# Design review: a nanobody against a gamma-butyrobetaine hydroxylase-like domain

Target sequence: MTPADIQADRPNRTLKIEWSDGQTGSVDFWSLRVSCRCARCISEHTDERILNPDDVPRDVSIDSMELVGGYAIKIRWTDGHDTGLYTWEHLREATIAG

Starting nanobody (VHH): QVQLVESGGGLVQPGGSLRLSCAASGRTSRRRLIAEEAWFRQAPGQGLEAVATINHLDGNTYYADSVKGRFTISRDNSKNTLYLQMNSLRAEDTAVYYCAAQSLTSDGFNYWGQGTLVTVSS

The two are predicted to dock like this:
Amino acid sequence: MTPADIQADRPNRTLKIEWSDGQTGSVDFWSLRVSCRCARCISEHTDERILNPDDVPRDVSIDSMELVGGYAIKIRWTDGHDTGLYTWEHLREATIAG
Amino acid sequence: QVQLVESGGGLVQPGGSLRLSCAASGRTSRRRLIAEEAWFRQAPGQGLEAVATINHLDGNTYYADSVKGRFTISRDNSKNTLYLQMNSLRAEDTAVYYCAAQSLTSDGFNYWGQGTLVTVSS
């Protein structure tokens, strides 16, 4: 399942995605940011979350997004976090069925 | 499939202006998200240079140092057309200019126009 449209709605702090099956969904920036699966956020040894959600500002936003290999986006967040890779599978889980 | 057609090239004197257009021909193009659009140029005997880029995911633009302050990339979504406004043109801006687009699911720019020639000469 791949995206057909991705839009950052910064005023509402949401990422909106239309998917190739015609479904649409959204996820707020804070929730997406705290769901990051990079090595700074999740332990490579235990798979437990290292990131404390309370350390992420509730008004966190997106500085930039970069396509990676046609399967993911890399997001630079306004809290300085720039190691987050968000695959289409991850984004589908975050935006659809909640 | 997206087809790109450039127009607006021509002969101009130094210090002049041109606006290049890149129309996306869109039999199937509306629902295909283009994640990034760009203008590239190739001067005689040189490699391809990225001139200006719009990243539609985040709204950010990029300009090569050689054109900052003189060139402006923009898009008219209602016409599905990308523009390059080129001001204060110099002889070194002489090149074939190409528009290009990258879809969300491709690895790299996968749609290219045929190019339009810009000649800056007195």

The target was a gamma-butyrobetaine hydroxylase-like N-terminal domain-containing protein from Planctomycetia, or possibly one domain of it. The site spanned two largely strand-forming stretches of the target, Thr2 to Arg10 and Asp63 to Gly70, which offered hydrophobic side chains (Ile6, Met65, Leu67) beside accessible backbone groups.

All structures and binding effects described here were computed, and none was measured. Numbering runs sequentially along each chain rather than by an antibody scheme, and every mutation was in the binder.

## Step 1: p.Leu57Asp

Leu57 in CDR2, which rested against target Ile6, Met65 and Leu67, became aspartate. Predicted affinity fell relative to the starting design, and the variant could not be placed reliably. Burying a carboxylate among hydrophobic side chains was probably costly.

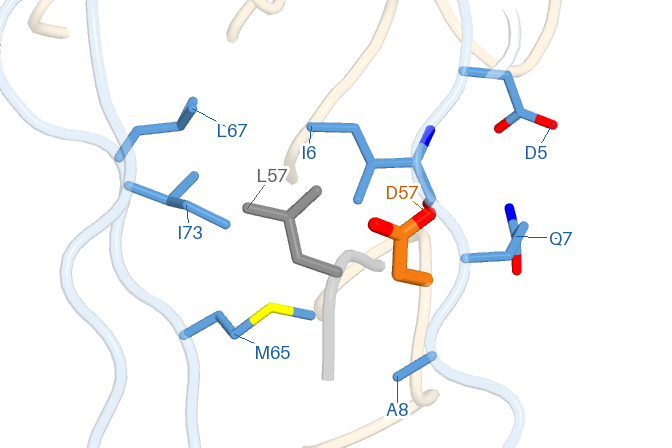
The p.Leu57Asp variant overlaid on the earlier pose, with the old side chain gray, the new one orange and target residues, including Ile6, Met65 and Leu67, blue. These views use one predicted model apiece and draw its polar contacts as dashes; the discussion ignores those that don't recur across predictions.

## Step 2: p.Ser106Tyr

Tyrosine replaced CDR3 Ser106, which only grazed target Gly69 and Gly70. The design ranked worse and had no dependable binding geometry. Serine's marginal contacts did not explain the loss.

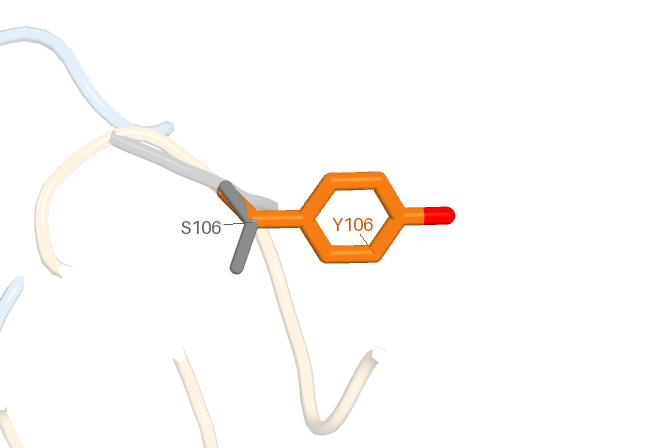
The p.Ser106Tyr mutation, with no target residue near enough to draw.

## Step 3: p.Asp58Trp

Asp58 in CDR2 lay against target Ser64 and hydrogen-bonded to the target's Met65 backbone, while its own backbone bonded to target Arg10. Substituting tryptophan brought a predicted loss and an uncertain pose. The bulky indole presumably could not reproduce the carboxylate's hydrogen bond.

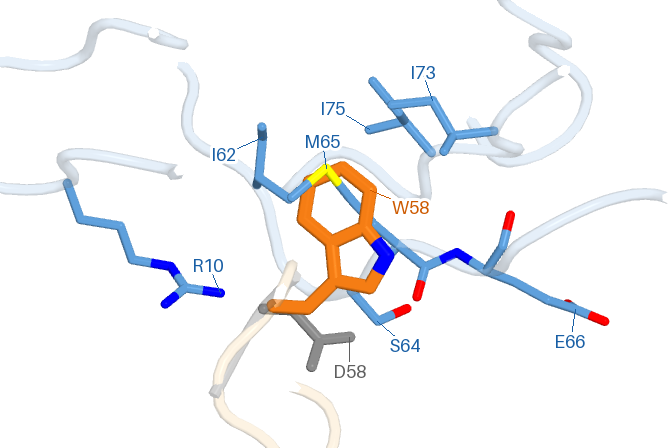
The p.Asp58Trp variant overlaid on the earlier pose, near target Arg10, Ser64 and Met65.

## Step 4: p.Leu57Phe

Phenylalanine took the place of Leu57 against target Ile6, Met65 and Leu67. By the model, this variant was less likely to bind, and its placement was unresolved. Hydrophobicity alone seemed insufficient, perhaps because a rigid ring fitted the patch poorly.

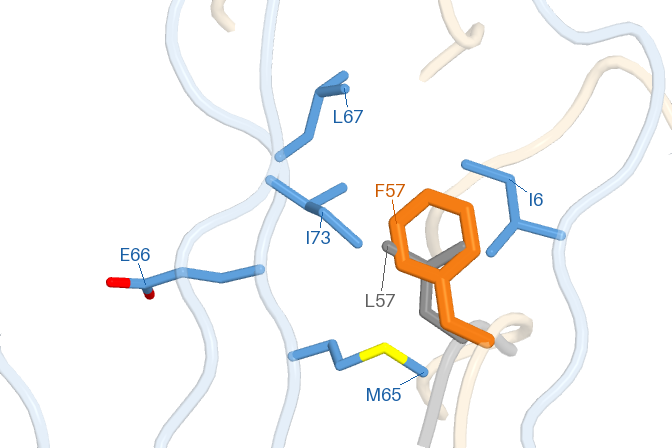
The p.Leu57Phe mutation beside target Ile6, Met65, Leu67 and Ile73.

## Step 5: p.Asn60Arg

Asn60 in CDR2, hydrogen-bonded to the backbone of target Asp63, became arginine. The mutation was expected to reduce affinity, and no convincing complex emerged. Arginine may have been too long to keep that bond, despite the acidic residue nearby.

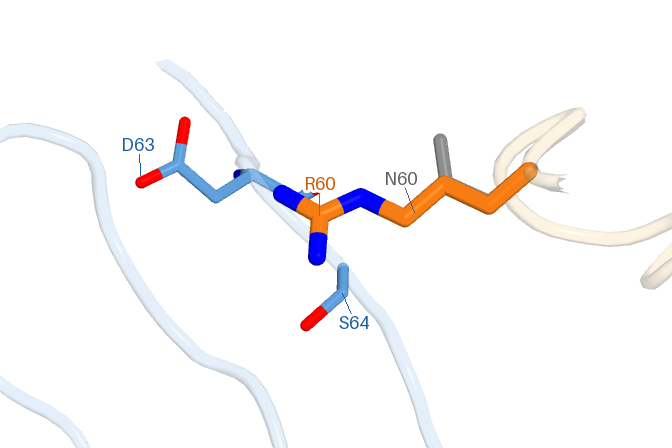
The p.Asn60Arg variant overlaid on the earlier pose, near target Asp63 and Ser64.

## Step 6: p.Asn55Asp

Aspartate replaced CDR2 Asn55, which hydrogen-bonded to the backbone of target Met65. Predicted affinity fell, with no reliable pose. The two side chains are similar in shape, but a carboxylate cannot donate a hydrogen bond, so the amide's donor group may have mattered.

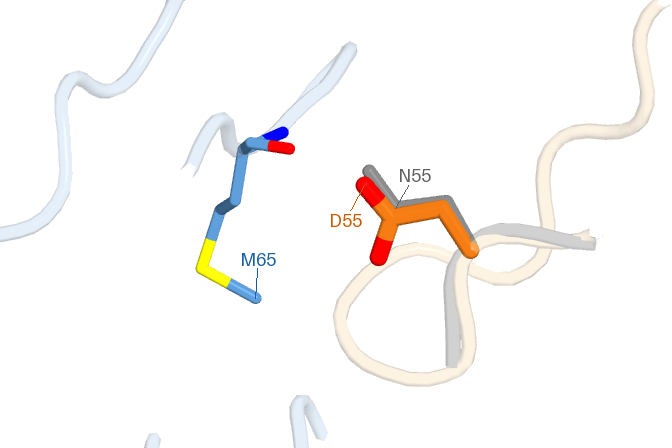
The p.Asn55Asp variant overlaid on the earlier pose, near target Met65.

## Step 7: p.Ser103Leu

Ser103 in CDR3, in glancing contact with target Leu67, became leucine. The ranking was essentially unchanged, and the mutation was not kept. Leucine also merely brushed Leu67, so its extra hydrophobic surface apparently went unused.

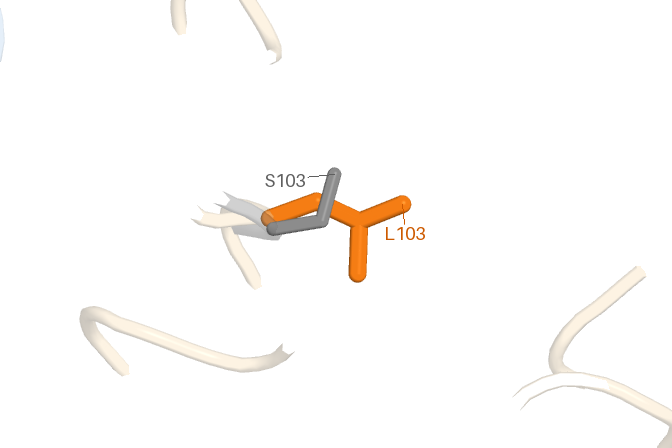
The p.Ser103Leu mutation, with no target residue within drawing range.

## Step 8: p.Asp58Leu

Leucine replaced Asp58, the partner of target Arg10, Ser64 and Met65. The variant ranked worse and lacked a well-defined pose. Leucine branches as aspartate does, which suggested that this position needed polarity as well as shape.

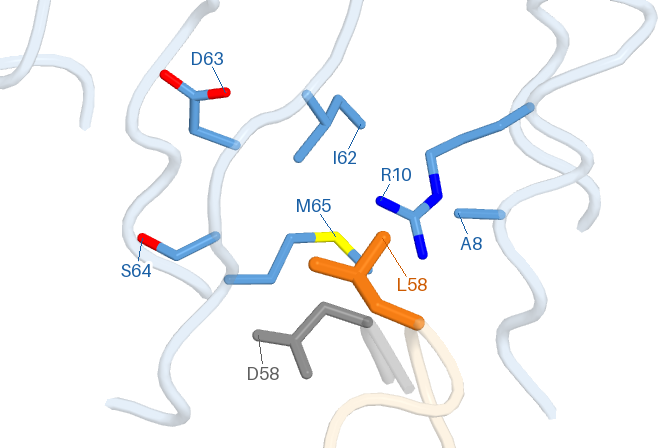
The p.Asp58Leu mutation beside target Arg10, Ser64 and Met65.

## Step 9: p.Leu57Gly

Leu57, in contact with target Ile6, Met65 and Leu67, was changed to glycine. A predicted loss followed, and the binding mode was unclear. Removing the side chain probably uncovered the hydrophobic patch and loosened CDR2.

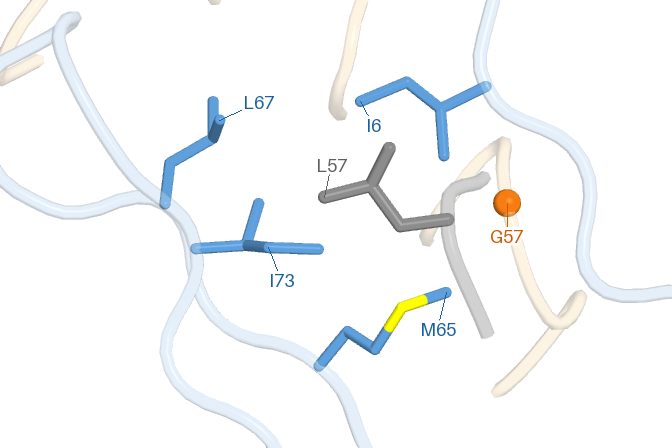
The p.Leu57Gly variant overlaid on the earlier pose, near target Ile6, Met65 and Leu67.

## Step 10: p.Asp58Glu

Asp58, whose side chain bonded to the target's Met65 backbone, was lengthened by one methylene to glutamate. This was expected to reduce affinity, and it yielded no trustworthy pose. Because the charge was preserved, the carboxylate's exact reach appeared important.

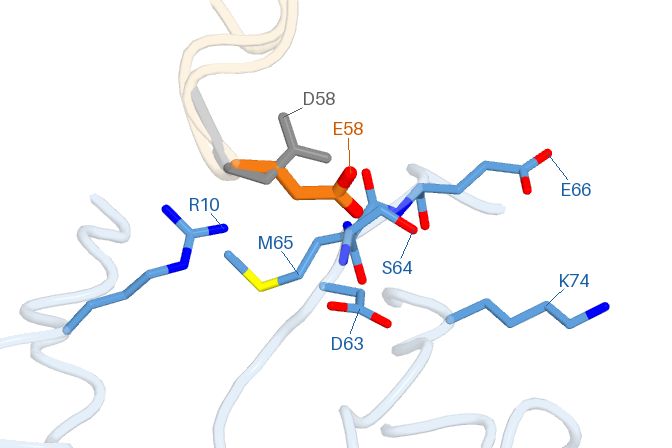
The p.Asp58Glu variant overlaid on the earlier pose, near target Arg10, Ser64 and Met65.

## Step 11: p.Asn60Tyr

Tyrosine replaced Asn60, the hydrogen-bond partner of the target's Asp63 backbone. The design ranked worse and could not be positioned with confidence. Like arginine, tyrosine was probably too large to stand in for a short amide. The starting design remained the current lead.

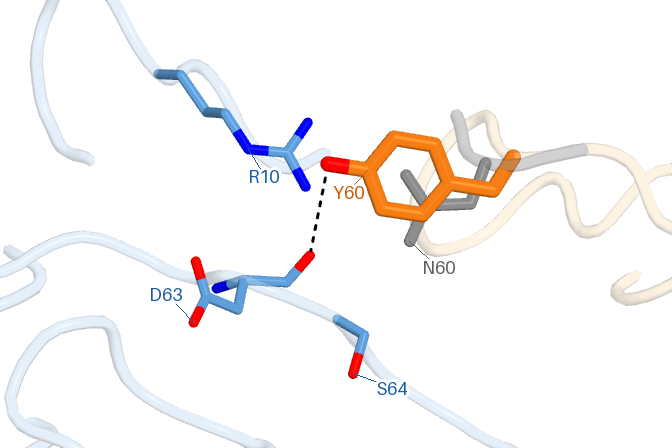
The p.Asn60Tyr mutation beside target Arg10, Asp63 and Ser64.

## Step 12: p.Leu104Phe

Leu104 in CDR3, which sat against target Pro3 and Ile6, became phenylalanine. Predicted affinity rose, making this variant the current lead.

The ring kept both contacts and extended over target Ala4 and Asp5. Elsewhere, binder Leu33 lost contact with target Asp5, and binder Leu57 with target Leu67. Broader coverage of the target's N-terminal stretch by a flat aromatic face likely outweighed those losses.

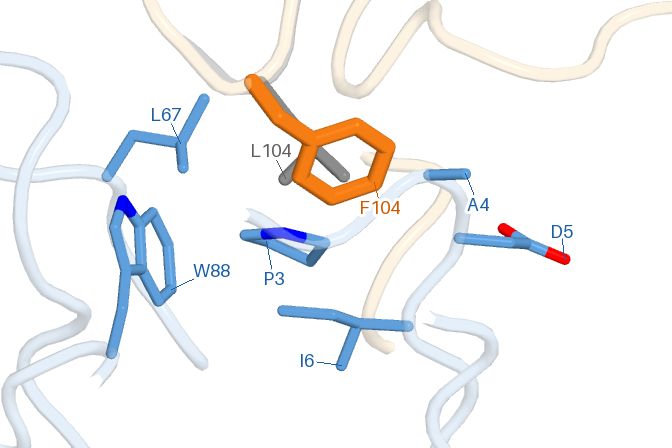
The p.Leu104Phe mutation beside target Pro3, Ala4, Asp5 and Ile6.

## Step 13: p.Thr105Asn

Asparagine replaced CDR3 Thr105, which leaned on target Thr2. The predicted loss against the Phe104 lead was large, and no credible pose remained. Threonine's branched, methyl-bearing side chain may have supported both that contact and the loop's shape.

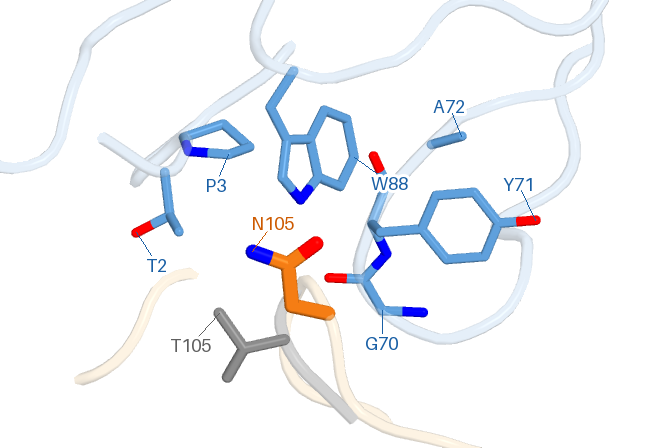
The p.Thr105Asn variant overlaid on the earlier pose, near target Thr2, Pro3 and Trp88.

## Step 14: p.Asp58Trp

Asp58, still engaging target Arg10, Ser64 and Met65, became tryptophan again, now alongside Phe104. The variant ranked far worse than the current lead, and its placement was uncertain. The altered CDR3 packing apparently could not compensate for losing aspartate's hydrogen bond.

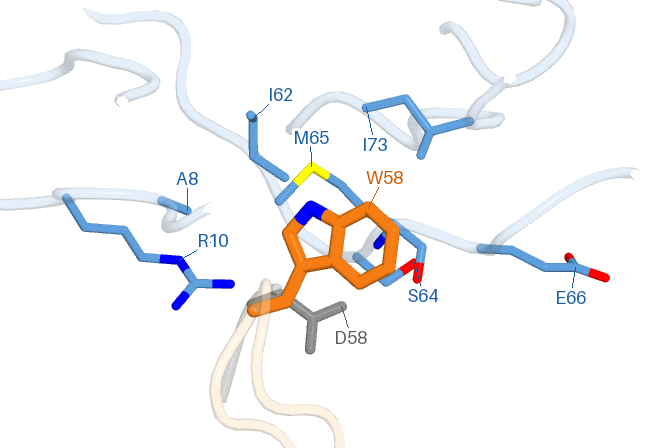
The p.Asp58Trp variant overlaid on the earlier pose, near target Ala8, Arg10, Ser64 and Met65.

## Step 15: p.Glu36Tyr

Glu36 in CDR1, which made no persistent contact with the target, became tyrosine. The result was a predicted gain, and Tyr36 joined Phe104 in the current lead.

Tyrosine packed against target Leu67 and hydrogen-bonded to its backbone, while binder Leu57 picked up target Ile73. A ring tipped with a hydroxyl seemed suited to a spot where a hydrophobic side chain adjoined accessible backbone.

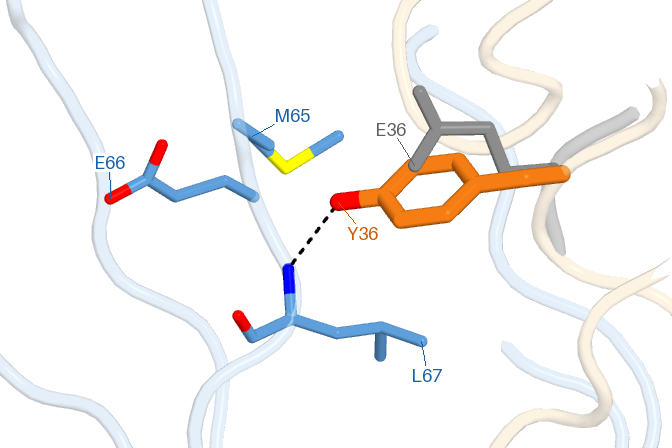
The p.Glu36Tyr mutation beside target Met65, Glu66 and Leu67.

## Step 16: p.Leu57Met

Methionine replaced Leu57, which by then touched target Ile6, Met65 and Ile73 and shared a backbone-to-backbone hydrogen bond with target Ala8. The mutation was expected to enhance affinity and was carried into the current lead.

Met57 retained those interactions and also reached target Glu66 and Leu67. Its flexible, unbranched chain probably followed the hydrophobic surface in a way that charged aspartate, rigid phenylalanine and tiny glycine could not, although those were tried in the starting design.

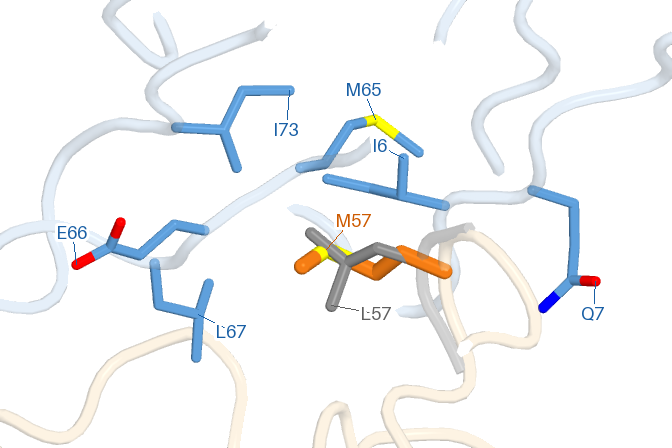
The p.Leu57Met mutation beside target Ile6, Met65, Glu66, Leu67 and Ile73.

## Step 17: p.Tyr36Phe

Tyr36, which both packed against target Leu67 and bonded to its backbone, became phenylalanine. Predicted affinity fell, so tyrosine stayed.

The ring still contacted Leu67, but the hydrogen bond disappeared, as did the contact between binder Met57 and target Glu66. Since only the hydroxyl had been removed, its bond likely contributed to tyrosine's advantage.

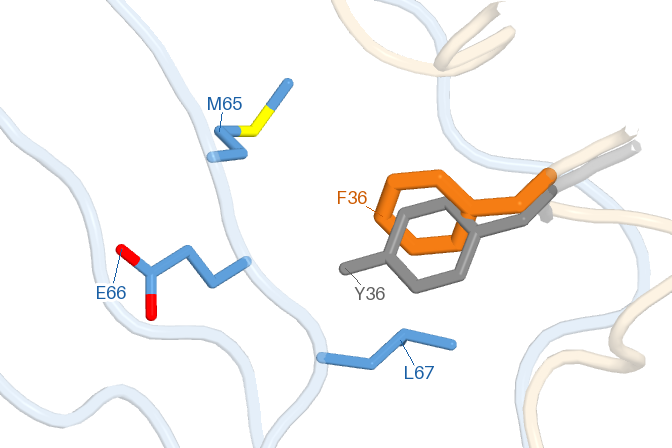
The p.Tyr36Phe mutation beside target Met65, Glu66 and Leu67.

## Step 18: p.Asp58Gly

Glycine replaced Asp58, which contacted target Arg10, Ser64 and Met65. By the model, the variant was far less likely to bind, and it had no dependable pose. Glycine could in principle keep the backbone bond to Arg10, so the loss probably reflected the missing side chain or a more mobile loop.

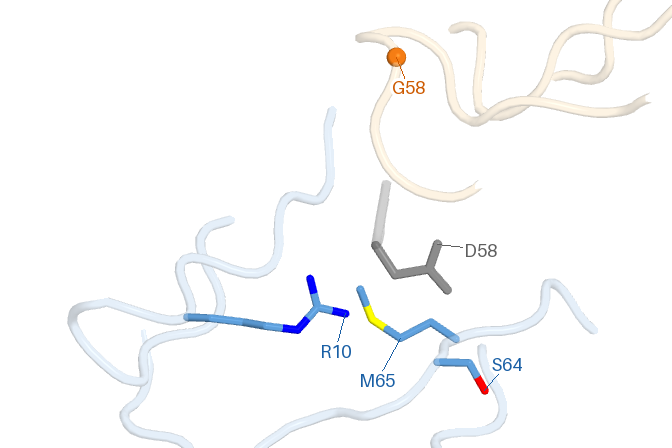
The p.Asp58Gly variant overlaid on the earlier pose, near target Arg10, Ser64 and Met65.

## The final design

The best design was the lead from step 16, combining p.Glu36Tyr, p.Leu57Met and p.Leu104Phe. It ranked far better than the starting nanobody, and its interface was predicted with confidence.

Final sequence: QVQLVESGGGLVQPGGSLRLSCAASGRTSRRRLIAYEAWFRQAPGQGLEAVATINHMDGNTYYADSVKGRFTISRDNSKNTLYLQMNSLRAEDTAVYYCAAQSFTSDGFNYWGQGTLVTVSS

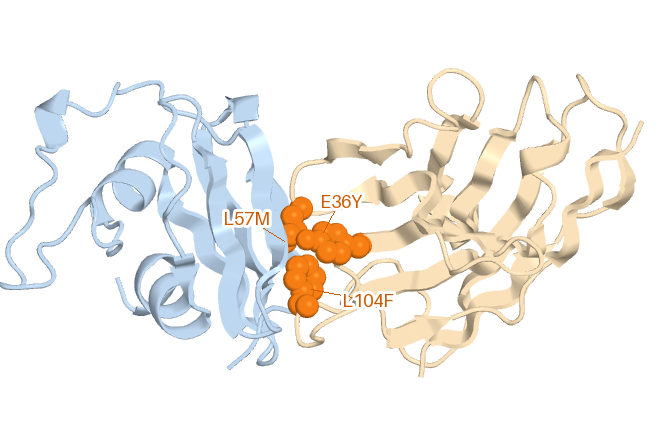
The whole final complex, with the target pale blue, the binder pale orange and side chains that differ from the start as orange spheres.

## What this target wants from a binder

The predictions favored fitted hydrophobic packing combined with hydrogen bonds to the target's backbone. In the binder, that meant phenylalanine at 104 over target Pro3 to Ile6, flexible methionine at 57 across target Ile6, Met65, Leu67 and Ile73, and tyrosine at 36, hydroxyl included, against target Leu67.

They also favored keeping the binder's short polar residues: Asn55 and Asp58 for the target's Met65 backbone, Asn60 for its Asp63 backbone, and Thr105 beside its Thr2. The final model included salt bridges from binder Arg31 and Arg32 to target Asp5 and Glu18, respectively, and backbone pairing between binder Leu33 and target Ala4, but no step tested their importance.

The predictions argued against every replacement tried for Asp58, even glutamate. They also disfavored aspartate, phenylalanine or glycine at 57, aspartate at 55, large side chains at 60, asparagine at 105 and tyrosine at 106. Added bulk brought a predicted gain only where it made new contacts and left the hydrogen bonds to the target's backbone intact.